# Nanobody variants against an AlpA family transcriptional regulator

Target, an AlpA family transcriptional regulator from Acinetobacter: MSSCKTHTKSNEIYQFLNKKTVCKLLRISINELREQELKDDLFPRGIKSGMSKQCGVKYRYDEIIDWHLKELARRQ

Starting nanobody (VHH), numbered sequentially along the chain: QLQLVESGGGLVQAGGSMRLSCAASGSILYYIMGWHRQAPGKQRELVAAIGYSKTVYDDSVKGRFTISRDNTKNTVYLQMNSLKVEDTAVYYCARANPYEESDWYWGQGTQVTVSS

Computed backbone of the complex, before any changes:
Amino acid sequence: MSSCKTHTKSNEIYQFLNKKTVCKLLRISINELREQELKDDLFPRGIKSGMSKQCGVKYRYDEIIDWHLKELARRQ
Amino acid sequence: QLQLVESGGGLVQAGGSMRLSCAASGSILYYIMGWHRQAPGKQRELVAAIGYSKTVYDDSVKGRFTISRDNTKNTVYLQMNSLKVEDTAVYYCARANPYEESDWYWGQGTQVTVSS
Repeated sequence: MSSCKTHTKSNEIYQFLNKKTVCKLLRISINELREQELKDDLFPRGIKSGMSKQCGVKYRYDEIIDWHLKELARRQ
Repeated sequence: QLQLVESGGGLVQAGGSMRLSCAASGSILYYIMGWHRQAPGKQRELVAAIGYSKTVYDDSVKGRFTISRDNTKNTVYLQMNSLKVEDTAVYYCARANPYEESDWYWGQGTQVTVSS
């Protein structure tokens, strides 16, 4: 298997989440995550962890948390 | 387990100010934190919440209330200015539950009473 790496700017370290973890955090299915990405321009975009199609998509934790904040507020 | 302990509530005259604090027994880093309130006979409502870099406020408190956090002290604050009688409620500190069925883990609450 090829190695997958996520490249970010040198002075910033971000916690990244895979799709499974994002789904667990937001309490949605993989299909619902896909639908959310397609329908909501503000939903955090996944980042390919490498050049190959085998490399999974990662999400920045800070972006997911701030989006989740807006959704929790909307449910009020 | 996690404990959220609110303080700073009490009696204040309308137009006055009050600062609520919420001390967490564990790290709040990377968690959504919020303040909710419940007036008698009403449902609990979100007042303010703070994520990683963003905050949200209920329209009724925008411009008057400010949520902030000190992650090194595991503490969340609600600065309340220009208080109105309708702000009278029990105020609850809350942490979002990213892996639980409910959206929020609640503190015990602190009473805020605004007199005219």

All structures and changes in binding were computed predictions, and none was checked by measurement.

## 1. Y99→F

Binder Y99, in CDR3, rested against target K24. With phenylalanine there, the design was level by the score with the starting nanobody, which remained the parent sequence. F99 kept target K24 and also reached L25, suggesting that the hydroxyl contributed little in this pose.

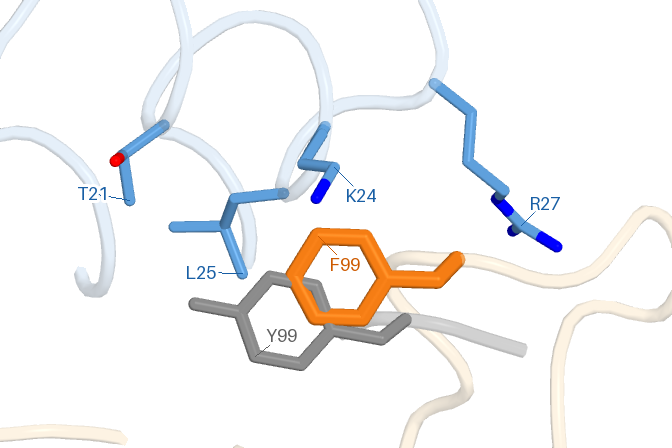
Y99→F near target T21, K24, L25 and R27, with the old side chain gray, the new one orange and target residues blue. Throughout, dashed lines are the polar contacts of just the one model drawn; some don't hold up in repeat predictions, and the text doesn't count them.

## 2. W104→L

The indole of binder W104, in CDR3, lay against target L72. The leucine design was inferior by the score and was dropped. It could not be placed reliably on the target, so its contacts were unknown. A smaller, branched side chain may have covered L72 less well than a broad ring.

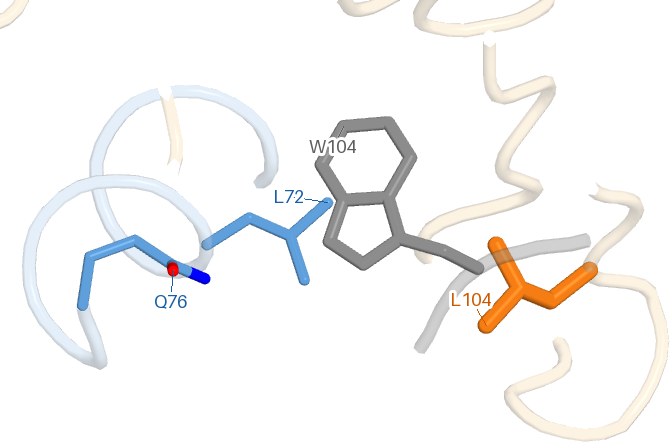
W104→L laid onto the parent's pose, beside target L72 and Q76.

## 3. Y52→I

In CDR2, binder Y52 touched target D62 and made a backbone hydrogen bond to target D66. The score did not separate this design from the parent sequence, which stayed in place. I52 preserved both interactions and added target I65, so the aromatic ring appeared dispensable.

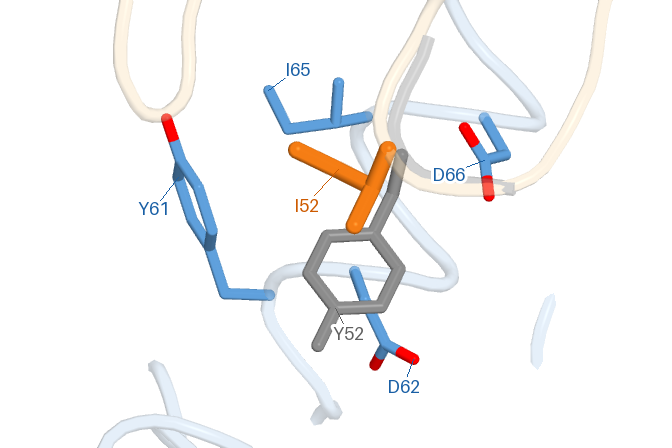
Y52→I with target Y61, D62, I65 and D66.

## 4. G51→N/V56→L

Both swaps fell in CDR2, facing a target helix. Binder G51 grazed target I65, D66 and L69, while binder V56 sat against target L69 and A73. The pair proved inferior by the score and was not kept. No dependable complex emerged. Asparagine may have crowded the helix where glycine had needed almost no room, but this design alone could not separate the swaps.

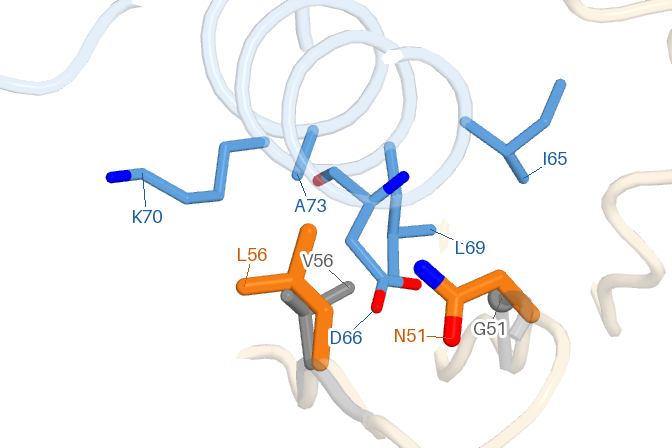
G51→N/V56→L overlaid on the parent's pose, with target I65, D66, L69, K70 and A73.

## 5. A49→V/G51→K

Binder A49, in CDR2, had only marginal contact with target L69, and binder G51 skimmed target I65, D66 and L69. By the score, the design was inferior to the parent sequence, which was retained. Its pose was uncertain. Lysine could in principle pair with target D66, but a lack of room at binder position 51 seemed the likelier story. The valine could also have contributed.

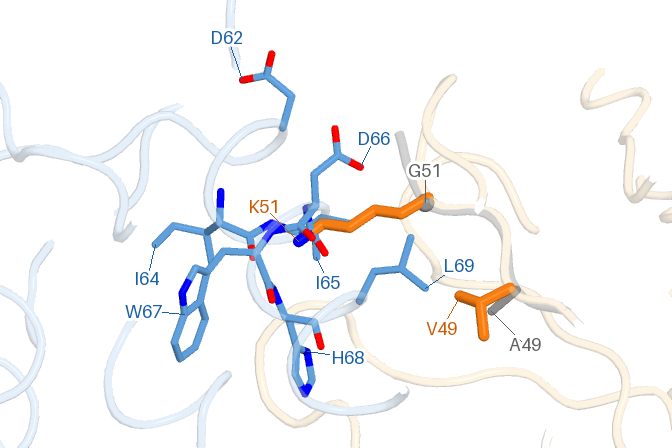
A49→V/G51→K laid onto the parent's pose, with target residues including D62, I65, D66 and L69.

## 6. P98→L/Y99→R

In the binder's CDR3, P98 met target L25 and Y99 met target K24. The double swap was comparable by the score and was not carried forward. L98 lay against target L26, while R99 only brushed target R27 and R75. One hydrophobic contact seemed to have replaced another, and the new arginine probably gained little among like charges.

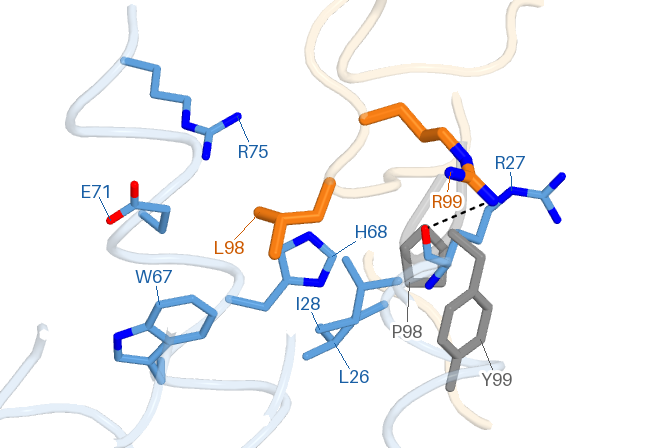
P98→L/Y99→R with the old binder laid onto the new pose, near target residues including L26, R27 and R75.

## 7. Y30→L/A49→Y

Binder Y30, in CDR1, leaned on target Y61 and formed a backbone hydrogen bond to it. Binder A49 lay just within reach of target L69. This design came out inferior by the score and was set aside. Without a trustworthy pose, the cause stayed open: losing the ring at position 30, adding a bulky phenol at 49, or both could have mattered.

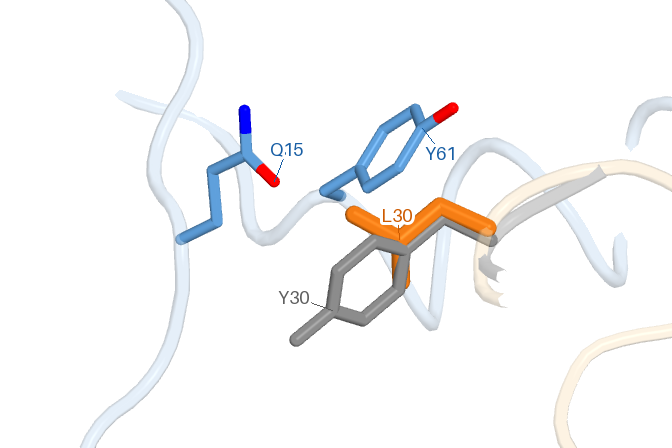
The Y30→L swap laid onto the parent's pose, beside target Q15 and Y61.

## 8. E100→D

Binder E100, in CDR3, had a backbone hydrogen bond to target R27. Shortening it left the design about even by the score, and the parent sequence stood.

D100 had no persistent target contact, and the pose moved. Binder P98 left target L25 for H68 and a backbone hydrogen bond to R75. Binder Y99 went from target K24 to L26, and binder D103 lost target L72. These gains and losses apparently cancelled.

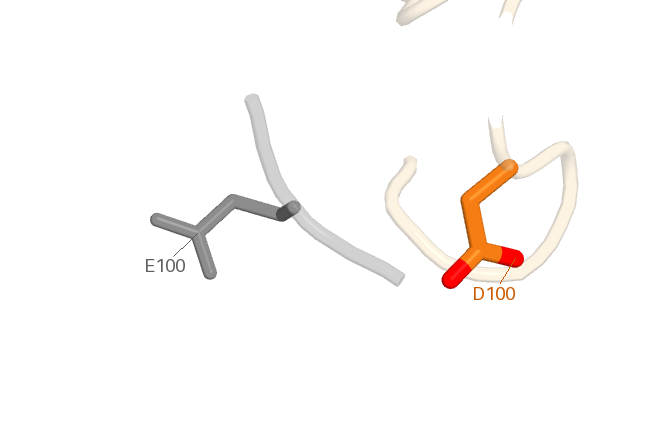
E100→D with the old binder laid onto the new pose and no target residue close enough to draw.

## 9. V56→L

Binder V56 spanned target L69 and A73. On its own, the swap to leucine was neutral by the score and was not adopted. L56 retained only A73, and the binder shifted. Its Y30 and Y31 gained target L25, its P98 moved from target L25 to H68, and its I32 and Y99 lost target L72 and K24, respectively. Tolerance of leucine here pointed to G51→N, alone or in combination, as the liability in design 4.

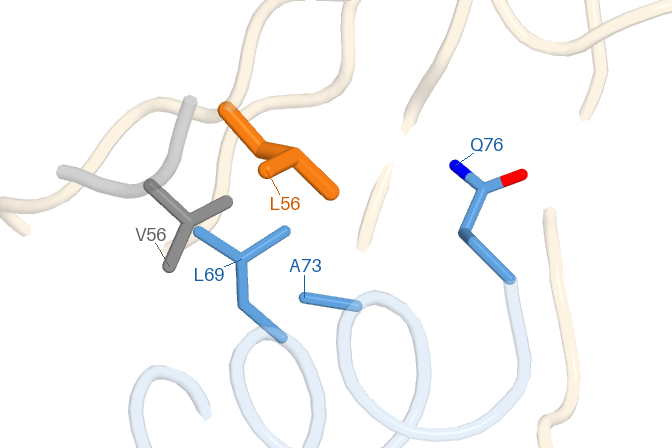
V56→L beside target L69, A73 and Q76.

## 10. P98→G

The ring of binder P98 constrained the CDR3 backbone and touched target L25. The glycine design was superior by the score and became the parent sequence.

In a shifted pose, G98 made a backbone hydrogen bond to target H68. Binder Y99 left target K24, settled against target L26 and W67, and formed a backbone-to-backbone hydrogen bond with L26. Binder E100 lost its bond to target R27, and binder D103 lost target L72. Glycine has the amide hydrogen and flexibility that proline lacks, and its small size may also have let the loop fit more closely.

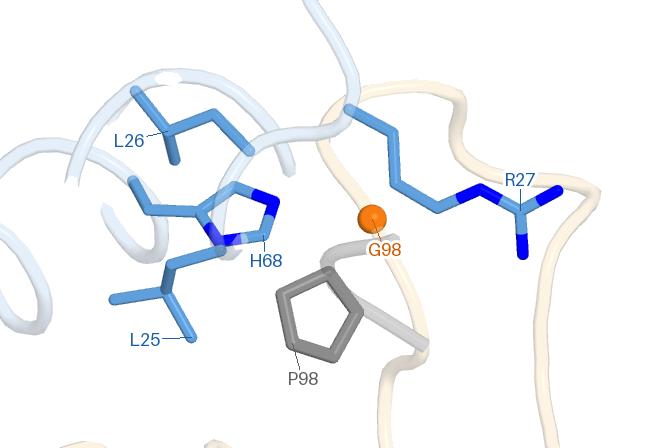
P98→G with the old binder laid onto the new pose, near target L25, L26, R27 and H68.

## 11. Y99→F

Binder Y99 now contacted target L26, I28, W67, E71 and R75. It had hydrogen bonds to E71 and R75, plus backbone bonds to L26 and R75. Removing its hydroxyl gave a design superior by the score, which took over as the parent sequence with both G98 and F99.

F99 nestled among target W67, H68, E71, L72 and R75. Backbone hydrogen bonds appeared from binder K54 to target D66 and from binder G98 to target L25, while binder I32 lost target L72 and binder L46 lost target Q76. This site seemed to suit a nonpolar ring despite the lost hydrogen bonds. The same swap had been neutral in design 1, probably because the ring then sat elsewhere.

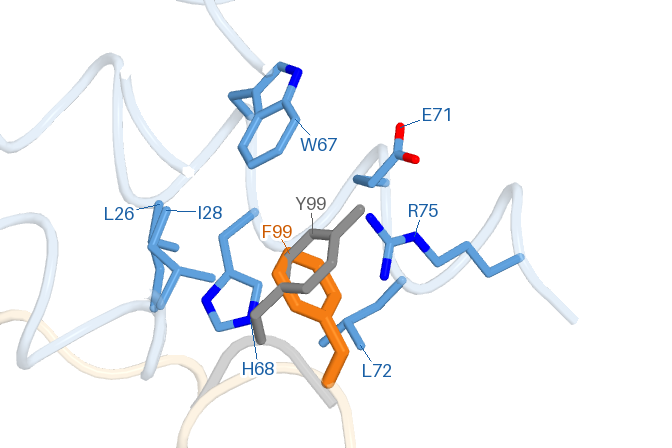
Y99→F among target L26, I28, W67, H68, E71, L72 and R75.

## 12. G51→A/Y52→D

Binder G51 lightly touched target I65, D66 and L69. Binder Y52 lay against target Y61 and D62, with a backbone hydrogen bond to D66. The result was far inferior by the score and was discarded. No reliable pose was obtained. Aspartate may have been repelled by target D62 and D66, and even a methyl group may have crowded position 51, but neither effect was isolated.

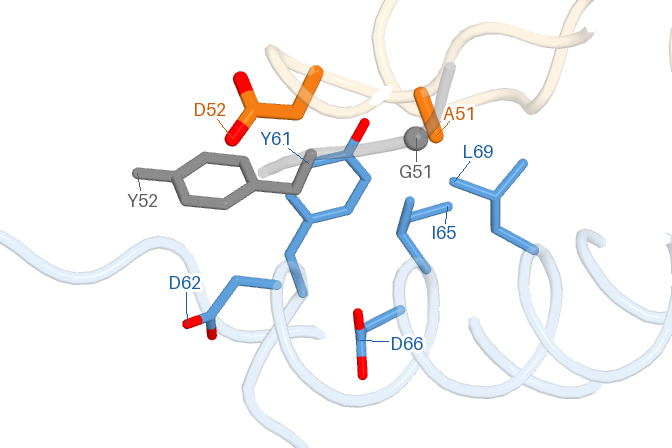
G51→A/Y52→D with target Y61, D62, I65, D66 and L69.

## 13. A49→F

Binder A49 still scarcely reached target L69. By the score, phenylalanine roughly tied with alanine, leaving the parent sequence unchanged. F49 covered target L69 and L72. Binder I32 regained target L72 and binder Y52 gained target I65, but binder K54 lost its backbone bond to target D66. Position 49 evidently had room for a ring in this background, although the contacts did not explain why the extra packing brought no advantage.

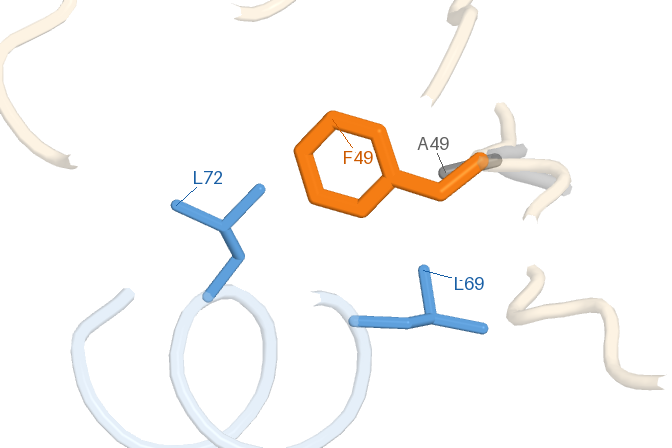
A49→F beside target L69 and L72.

## 14. W104→Y

Binder W104 continued to rest on target L72. The tyrosine design was about equivalent by the score and was not taken forward. Y104 made only glancing contact with L72. Binder I32 and L46 recovered target L72 and Q76, respectively, while binder Y30 and Y31 lost target L25 and binder N97 lost target R27. Set beside design 2, this hinted that a ring was better tolerated here than leucine, though the parent sequences differed.

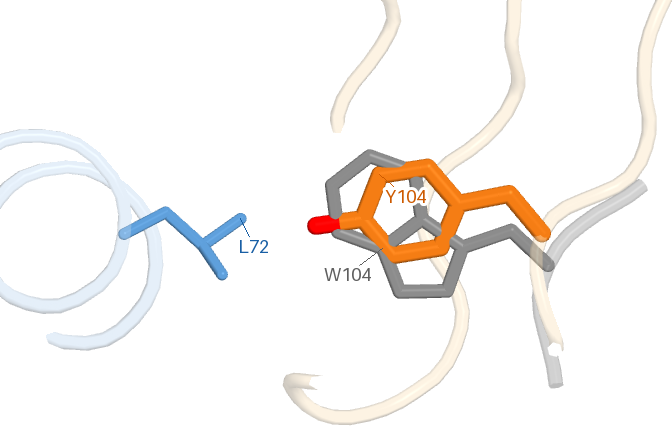
W104→Y next to target L72.

## 15. I32→V/Y52→A

Binder I32, in CDR1, contacted target H68 and L69. Binder Y52 touched target Y61 and D62 and held its backbone bond to D66. Trimming both made the design far superior by the score, and it became the parent sequence.

Although smaller, V32 reached target I65 and L72 as well as H68 and L69. A52 gave up target Y61 but kept D62 and the backbone bond to D66. Less bulk may have let both loops seat better on the helix. Neither swap was tested alone, so the credit belonged to the pair.

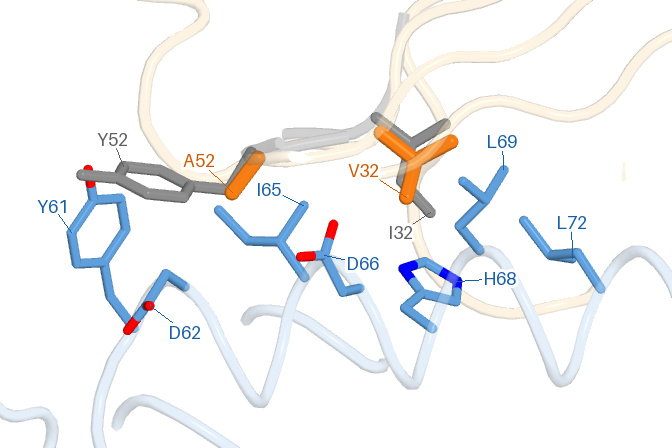
I32→V/Y52→A with target Y61, D62, I65, D66, H68, L69 and L72.

## 16. Y30→V

Binder Y30 was hydrogen bonded to target Q15 and lay against target Q15, L17, L25 and Y61. Valine was on a par with it by the score, so the parent sequence was kept. V30 held only L25 and Y61, while binder A52 gained target I65 and binder F99 gained target L26. Those additions may have offset the losses, or the reach to Q15 and L17 may have mattered little.

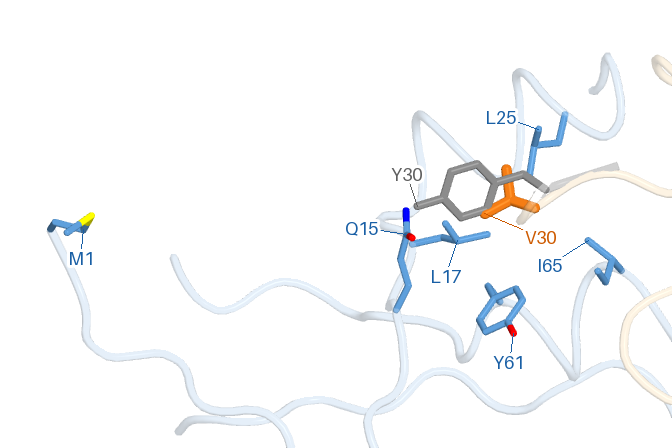
Y30→V with target residues including Q15, L17, L25 and Y61.

## The final design and what the target favored

Design 15 was the best overall. It carried I32→V/Y52→A/P98→G/Y99→F, had a confidently predicted interface, and was far superior to the start by the score.

Final sequence: QLQLVESGGGLVQAGGSMRLSCAASGSILYYVMGWHRQAPGKQRELVAAIGASKTVYDDSVKGRFTISRDNTKNTVYLQMNSLKVEDTAVYYCARANGFEESDWYWGQGTQVTVSS

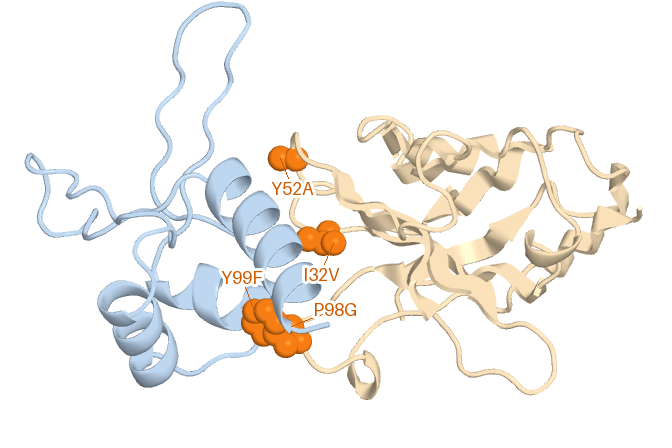
The whole final complex, with the target pale blue, the binder pale orange and side chains that differ from the start as orange spheres.

The predictions favored a binder that fitted closely along the target's helical stretch from Y61 to R75. Binder V32, V56 and W104 supplied nonpolar surface over target I65, L69, L72 and A73, while binder residues 52 to 54 hydrogen bonded to target D66. Compact side chains at binder positions 32 and 52 were favored together. In CDR3, glycine was preferred at 98 and, with it in place, phenylalanine at 99, against target W67, H68 and L72.

Binder positions 30, 49, 56 and 100 each accepted a single swap without benefit, and extra contacts did not reliably improve predicted binding. The predictions argued against leucine in place of an aromatic ring at 104. Less certainly, because these swaps came only in pairs, they also argued against replacing binder G51 or putting a negative charge at 52, beside target D62 and D66.